# Fitting a helical minibinder to a DUF6795 domain

The surface covered by the binder in this study was a face of β-strands, bordered by loops, on a DUF6795 domain-containing protein from Pseudoalteromonas ruthenica. Its residues ranged from glycine and alanine to aromatic, polar and charged side chains.

The target sequence was: MFGIFKKHTVQLSPEVYGQVQHNGDALAHMTIHRDISYGDVYSDSVTTDEQGRFHFEEKNIESSKPGNMFDNEGIAQAIYVIVDDKKYTLWGTLIGQVEGNDIVAAKLKDLHCDIGREEKIYDFEFKDVPGRYQTIYGVCNLD

The starting design was a 66-residue minibinder with two helices: QEDFDDDSDEASALFQLEFIIEMAAHILRRNRNSDDDNSEEDREIVQLLQRALRKYTEFLERERRR

A model of the two together, with the target as the first chain:
């Protein structure tokens, strides 16, 4: 009974702070895109400053969906830039359930990315689900 | 009549399809090589792939009707 008639806030993305470079040079005044897929697709963009820094506010939605939309609870997130018609993924992840990973959340507060880097895949284990990982893809240094 | 929103929608849909394919391939291969039971994660990843394909197919259908 409770919760069925009540909308819930779902955080699609926390606040993100980052800096993007190209071979050590600031990627200034570039449009950075964020696409989030969770049932629907949510897109926004920001522009980098003189030092290549960018900031996305947190993204929340109110869900009118039942809490049992299990087959659609996964989130796909991507932050990317397009330079000379080539896409560079700064941050990409697939989350099988809507849940936090404290290590990943901490990384999103201070991303350091360089589109001259080789793209890498990082796996961070969820602390409460042994053997399950959040996989991150992109050109940000997550070491 | 040219619709600028369709170009933005195509770029977004194509990006999601390409990204999700690459990531899903990594995750499914890792899980296939694992002794752990990952069937729930695999199903979720397949559903994300299906959603991305559907979104891109819907874009292609809109373009054909124009």
């Amino acid at each position: 009974m409770f919760g069925i008639f009540k909308k819930h806030t779902v955080q699609l993305s926390p606040e993100v702070y980052g800096q993007v470079q190209h071979n050590g040079d600031a990627l200034a005044h570039m449009t950075i895109h964020r696409d989030i897929s969770y049932g629907d697709v949510y897109s926004d963009s920001v522009t980098t400053d003189e030092q290549g820094r960018f900031h996305f506010e947190e993204k929340n939605i109110e869900s009118s969906k039942p809490g049992n939309m299990f087959d659609n609870e996964g989130i796909a997130q991507a932050i990317y830039v397009i330079v000379d018609d080539k896409k560079y993924t700064l941050w990409g992840t697939l989350i099988g359930q809507v849940e936090g990973n404290d290590i990943v959340a901490a990384k999103l507060k201070d991303l350091h990315c360089d589109i001259g880097r080789e793209e890498k895949i990082y796996d961070f284990e969820f602390k409460d689900v042994p053997g399950r990982y959040q996989t991150i893809y992109g050109v940000c240094n997550l070491d | 009549q040219e619709d600028f929103d369709d170009d933005s929608d195509e770029a977004s849909a194509l990006f999601q399809l390409e990204f999700i394919i690459e990531m899903a391939a990594h995750i499914l291969r890792r899980n296939r090589n694992s002794d752990d039971d990952n069937s729930e994660e695999d199903r979720e990843i397949v559903q994300l792939l299906q959603r991305a394909l559907r979104k891109y197919t819907e874009f292609l259908e809109r373009e054909r009707r124009r």

Each trial applied several substitutions to the parent sequence, meaning the best design up to that point, and was compared with that parent. Every effect and structure reported here came from a computational prediction of the interface, and none was measured.

## The two binder helices

Trial 1 introduced I20L/I27A/E40D, and predicted affinity decreased. The substitutions reshaped one aliphatic side chain on helix 1, trimmed another and shortened an acid on helix 2. Neither parent nor variant could be placed reliably on the target, so no contact explained the result.

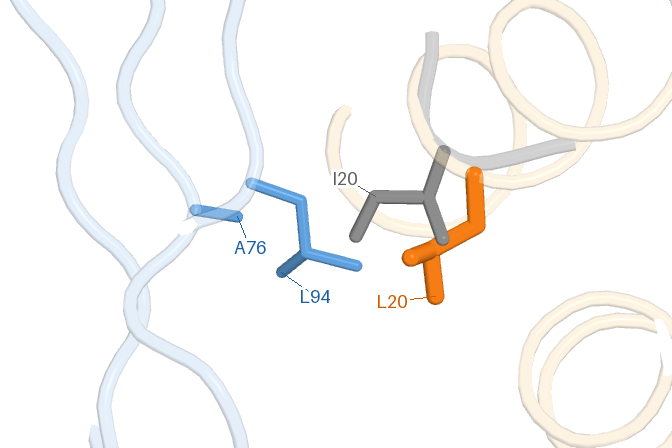
Binder substitution I20L is shown near target A76 and L94, with the old side chain gray, the new one orange and target residues blue. Dashes in these pictures mark polar contacts in a single prediction; the description keeps to bonds found in a majority of the models.

In trial 2, F15L/E40Q/E41D underperformed in silico. Helix 1 lost an aromatic ring and helix 2 a negative charge, while the binding mode remained uncertain.

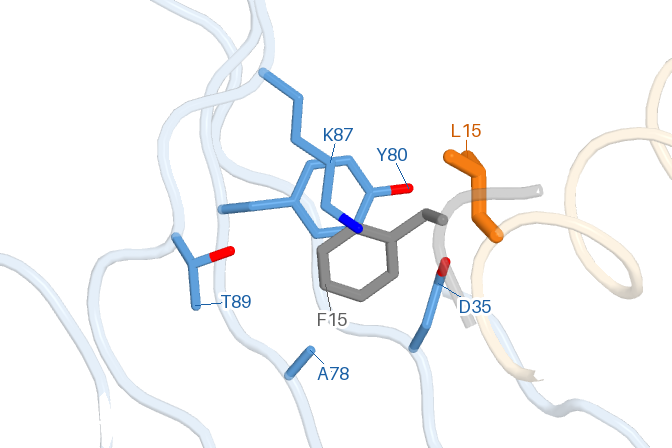
Binder F15L is shown with target D35, A78, Y80, K87 and T89.

Trial 3, R30L/I45K/K55R, had a negative predicted effect. It exchanged a charge for a hydrophobic group on helix 1 and did the reverse on helix 2, without yielding a trustworthy pose.

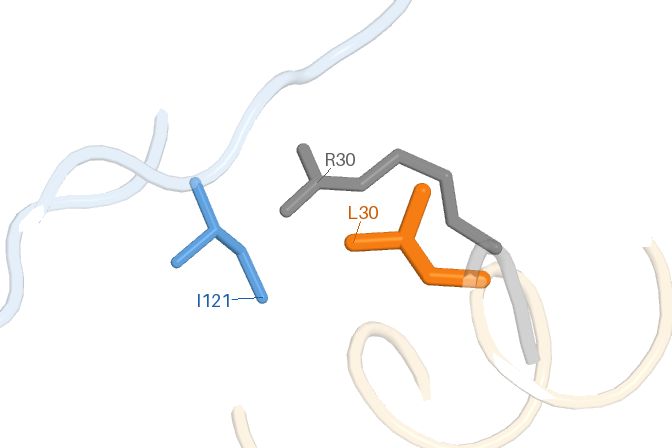
Binder R30L appears near target I121, with the old binder superimposed on the new pose.

With F15G/E22Y/H26I/E44L in trial 4, predicted affinity was lower. Glycine tends to destabilize helices and may have contributed, but the modelled complex was too uncertain to establish a cause.

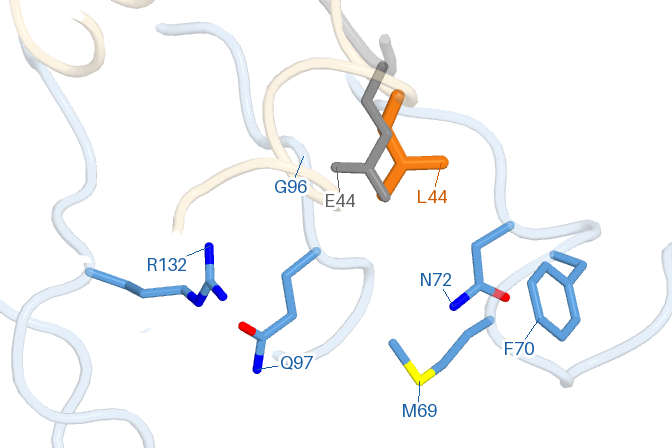
Binder E44L is shown among target M69, F70, N72, G96, Q97 and R132.

Trial 5 paired Q16L/A24I, and the variant underperformed in silico. Both substitutions made helix 1 more hydrophobic, yet the binder found no well-defined position.

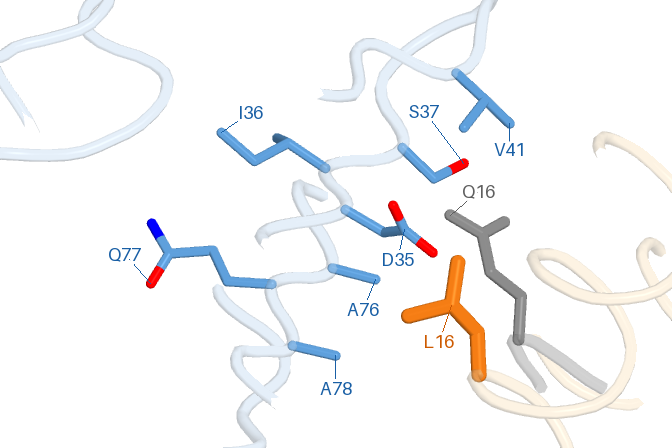
Binder Q16L is shown with target residues including D35, S37, V41 and A76.

For M23L/I27L/Q47V, tested in trial 6, the predicted effect was negative. Conservative exchanges on helix 1 and a β-branched residue on helix 2 left the docking unresolved.

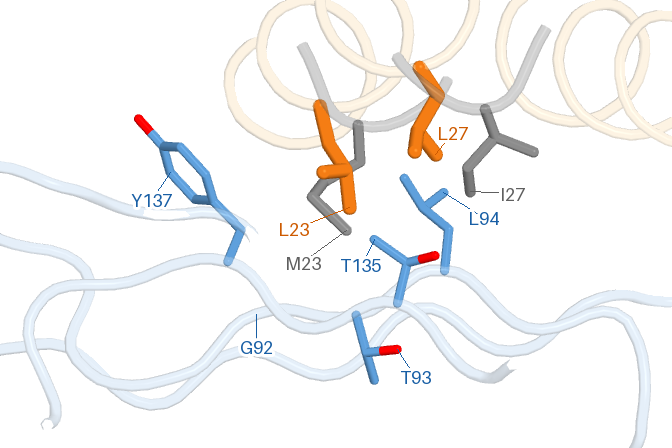
Binder M23L and I27L appear beside target G92, T93, L94, T135 and Y137.

Trial 7 introduced F15Y/H26Y/E40S/Q47F, and predicted affinity decreased. The added aromatic surface produced no dependable contacts to interpret, and the starting design remained the parent sequence.

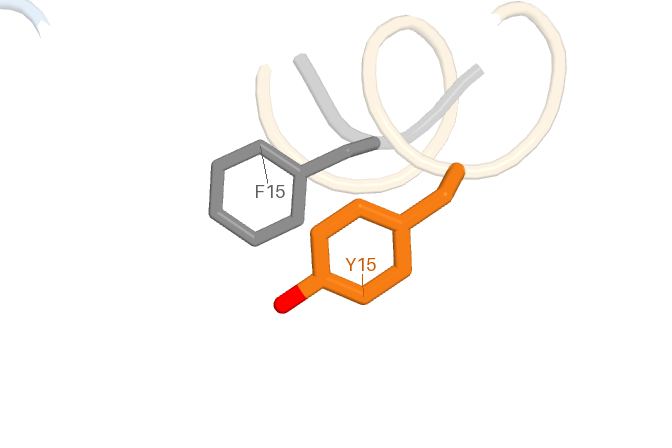
Binder F15Y is shown with the old binder overlaid on the new pose and no target residue close enough to draw.

## The strand face and adjoining loops

Trial 8 combined D9K/Q16L, and predicted affinity increased. The binder now had a well-defined pose, in which its L16 rested against target D35, S37 and V41. Leucine favors a helix and can cover the nonpolar portions of such short side chains. Binder K9 made no persistent contact, although the charge reversal may have suited a surface bearing several acids.

Q16L had also appeared in trial 5, so its presence did not guarantee a gain. A24I may have masked a benefit there, or D9K may have been needed here. Both substitutions from trial 8 entered the parent sequence.

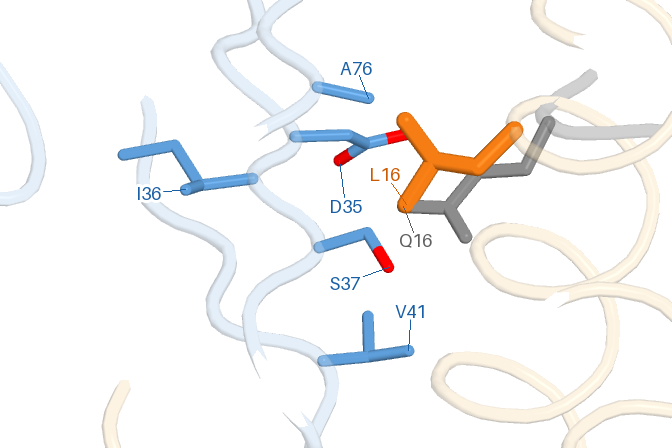
Binder Q16L is shown with target D35, I36, S37, V41 and A76.

In trial 9, F19I/E44F/L48N outperformed the parent in silico by a large margin. Binder F19 had lain across target G92, T93, L94 and Y137, whereas the smaller I19 met T89, G92 and Y137. On helix 2, binder E44 had formed a salt bridge with target R132, and F44 instead covered G74, L94 and G96. Glycines leave their backbone exposed, which plausibly gave the ring a flat place to lie. Binder N48 kept the contact that leucine had made with target L94 and turned its packing against G74 into a hydrogen bond to the backbone.

Elsewhere, binder L16 traded target V41 for A76, and binder M23 lost target Y137. Binder K55 left target D40 for a hydrogen bond to S37 and a salt bridge with E73. The gain could not be assigned to any single substitution, and all three were carried forward.

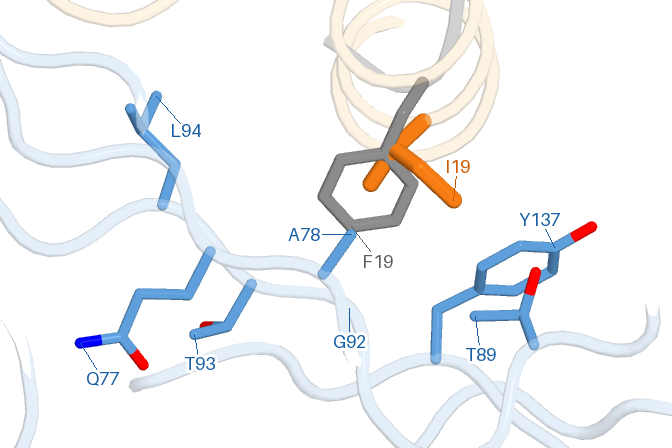
Binder F19I appears among target residues including A78, T89, G92, L94 and Y137.

Trial 10, E22K/M23Y, left predicted affinity essentially unchanged. Binder K22 stayed against target Y137 and added a salt bridge with E119. Binder Y23 retained methionine's contacts with target T93, L94 and T135 and hydrogen-bonded to the L94 backbone, while neighboring contacts shuffled. The new polar interactions may have merely repaid the cost of removing water from those groups. The parent sequence was retained.

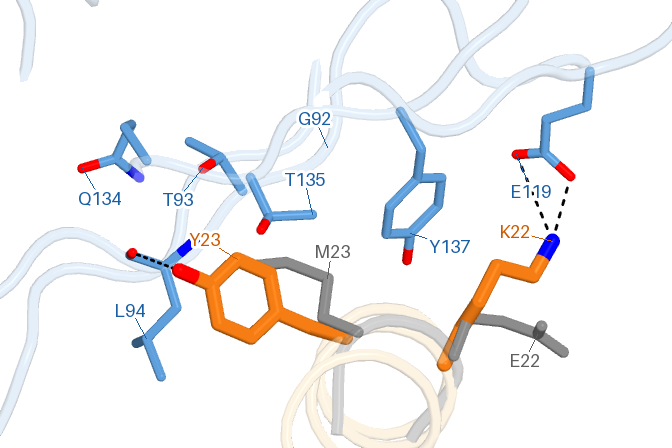
Binder M23Y and E22K are shown with target residues including T93, L94, E119, T135 and Y137.

## The patch around target D123

Trial 11 introduced R30E/E40N, and predicted affinity decreased sharply. In the parent, binder R30 formed a salt bridge with target D123, lay against Y133 and hydrogen-bonded to T135, whereas binder E40 had no lasting partner. The variant could no longer be docked with confidence. A glutamate facing D123 would replace attraction with repulsion, making R30E the likelier cause.

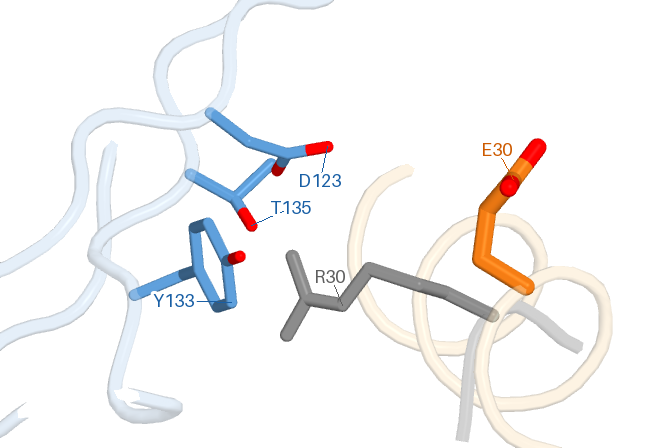
Binder R30E is shown with target D123, Y133 and T135.

The predicted effect of A11S/I20M/R30D/E40R in trial 12 was strongly negative. Binder A11 and I20 had only grazed target K87 and A76, respectively, so suspicion again fell on position 30. Aspartate has neither the charge nor the reach of arginine, and the pose became uncertain, although the other substitutions could have contributed.

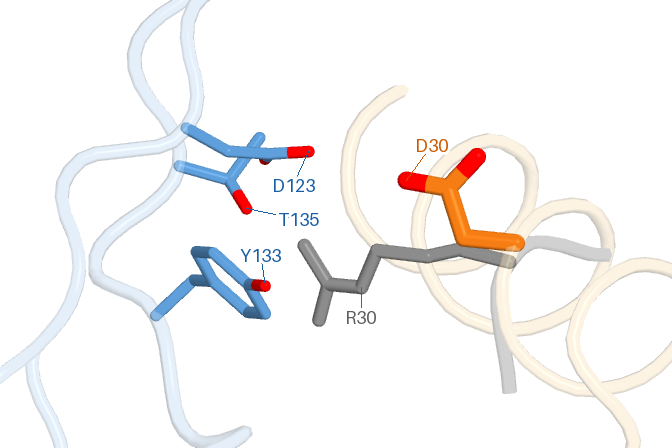
Binder R30D appears beside target D123, Y133 and T135, with the variant superimposed on the earlier design's pose.

In trial 13, K9W/R30H/F44I/R51A gave much lower predicted affinity. Binder K9, R30 and R51 had formed salt bridges in the parent with target D40, D123 and D71, respectively, and each was replaced by a neutral or mostly neutral residue. F44I also removed the ring that covered target G74, L94 and G96. No reliable pose survived, and the individual costs could not be separated.

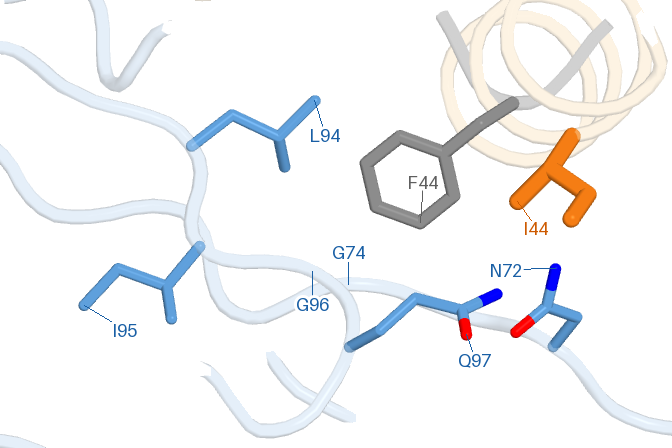
Binder F44I is shown near target N72, G74, L94 and G96, with the variant overlaid on the earlier design's pose.

## The region around target D35, S37 and E73

Trial 14 tested F15W/L16I/E40Q/F44D, which greatly underperformed in silico. Binder W15 gained a hydrogen bond to target Y80 but lacked phenylalanine's contact with A78. Binder I16 kept target D35, S37 and A76 while losing I36 and Q77. Binder D44 only brushed target N72 and Q97, abandoning the patch that F44 had covered. Lost packing on both helices probably outweighed the polar gains, which included a salt bridge between binder E18 and target K87.

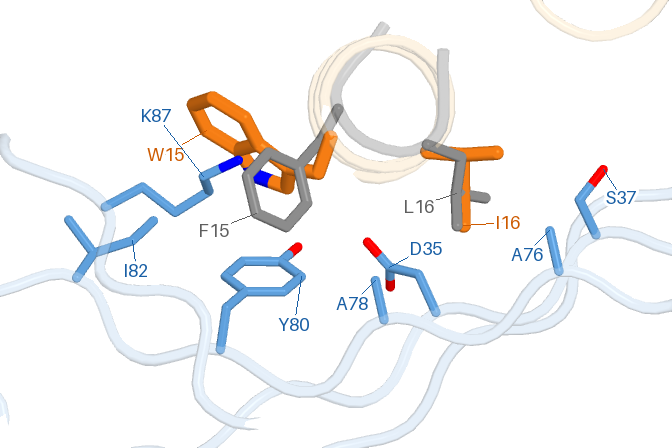
Binder L16I and F15W appear with target residues including D35, S37, A76, A78, Y80 and K87.

With E2K/F4M/L16Q/E22Y in trial 15, predicted affinity decreased steeply. Binder Q16 hydrogen-bonded to target S37 and E73 but gave up most of leucine's packing. Binder F15 picked up target D35, I36 and S37, while binder S12 lost its hydrogen bonds to D35 and S43. New contacts from binder M4 to target D40 and V41, and from binder Y22 to target E119 and I121, did not compensate. The pattern suggested that position 16 was better served by a nonpolar side chain.

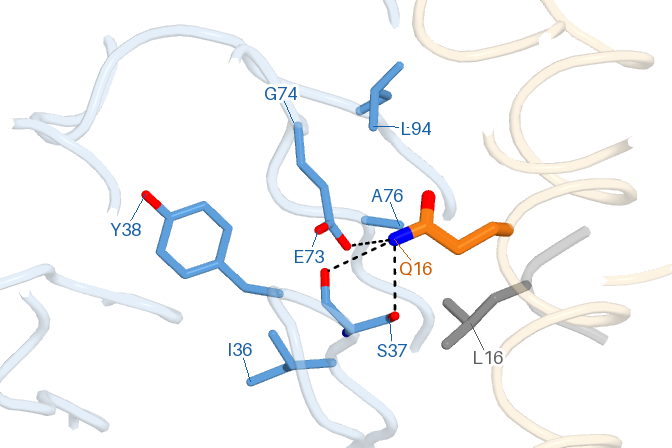
Binder L16Q is shown with target residues including I36, S37, E73 and A76.

Trial 16, F4Q/L16R/I27R, had a large negative predicted effect. Binder R16 formed a salt bridge with target E73 and hydrogen bonds to the backbone of S37 and G74, but the pose shifted and binder S12 again lost target D35 and S43. Binder R27 gave up isoleucine's contact with target T135, and position 4 had no stable partner before or after. The long, charged arginines may have pulled helix 1 out of a closer fit. The parent sequence was still that of trial 9.

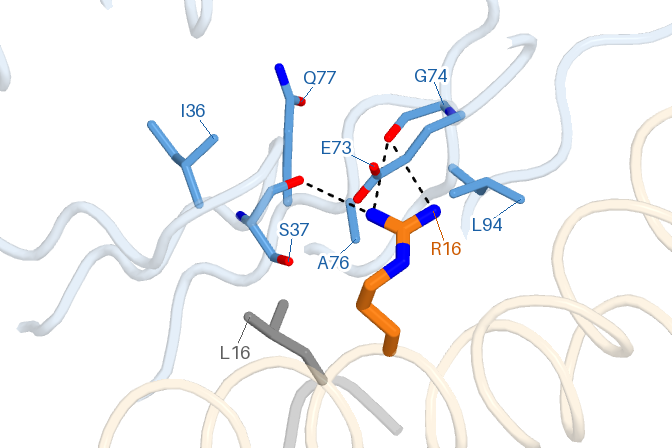
Binder L16R appears among target residues including S37, E73, G74 and A76.

Trial 17 introduced E2T/S12A/E22K/R51I, and predicted affinity was higher. Binder A12 stayed against target D35 without serine's hydrogen bonds to D35 and S43, and binder T2 lost a marginal contact with S43. Binder K22 paired with target E119 while remaining on Y137. Binder I51 gave up the salt bridge with target D71 and the packing against N72 but kept E73, and binder N48 gained a hydrogen bond to the backbone of target N72.

Alanine's preference for helices may have helped, as may the added backbone bond. E22K had brought no net gain alongside M23Y in trial 10, so its share remained uncertain. All four substitutions were kept.

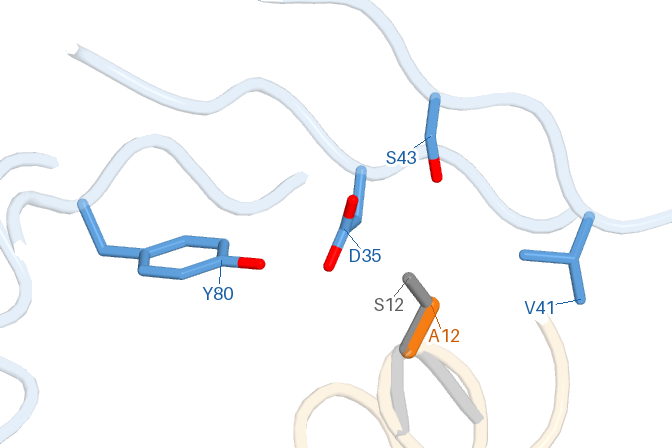
Binder S12A is shown with target D35, V41, S43 and Y80.

## The whole interface

The best design was that of trial 17, which combined D9K/Q16L, F19I/E44F/L48N and E2T/S12A/E22K/R51I. Its predicted affinity was far higher than that of the starting design, and its interface was modelled with confidence.

Its sequence was: QTDFDDDSKEAAALFLLEIIIKMAAHILRRNRNSDDDNSEEDRFIVQNLQIALRKYTEFLERERRR

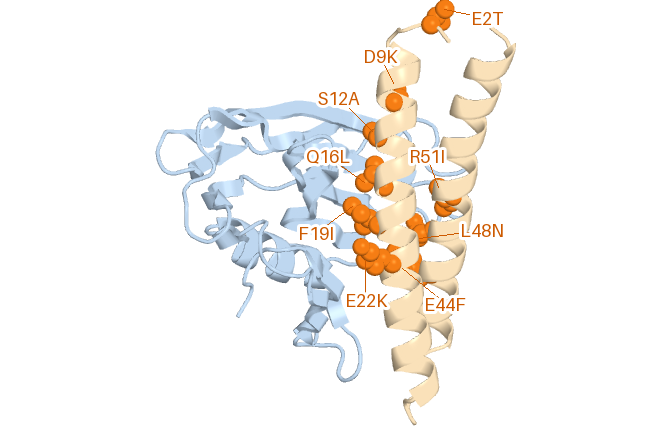
The final complex is shown with the target pale blue, the binder pale orange and side chains that differ from the start as orange spheres.

The predictions favored a nonpolar stripe along binder helix 1, laid across the target's strands. It comprised F15 on target A78, Y80 and K87, L16 between target S37 and A76, I19 over target G92, and M23 and I27 near target T135, with a small A12 beside target D35. On helix 2, they favored an aromatic residue at position 44 over target G74, L94 and G96, and an amide at position 48 to bond with the loop backbone. Around this core, binder K9, K22, R30 and K55 matched the target acids D40, E119, D123 and E73, respectively.

Because substitutions always came in groups, these preferences remained inferences. The changes to avoid, by these predictions, were an acid at position 30, a polar or charged residue at position 16, and loss of the ring at position 44. Extra hydrogen bonds and salt bridges were not favored when they came at the expense of the central nonpolar packing.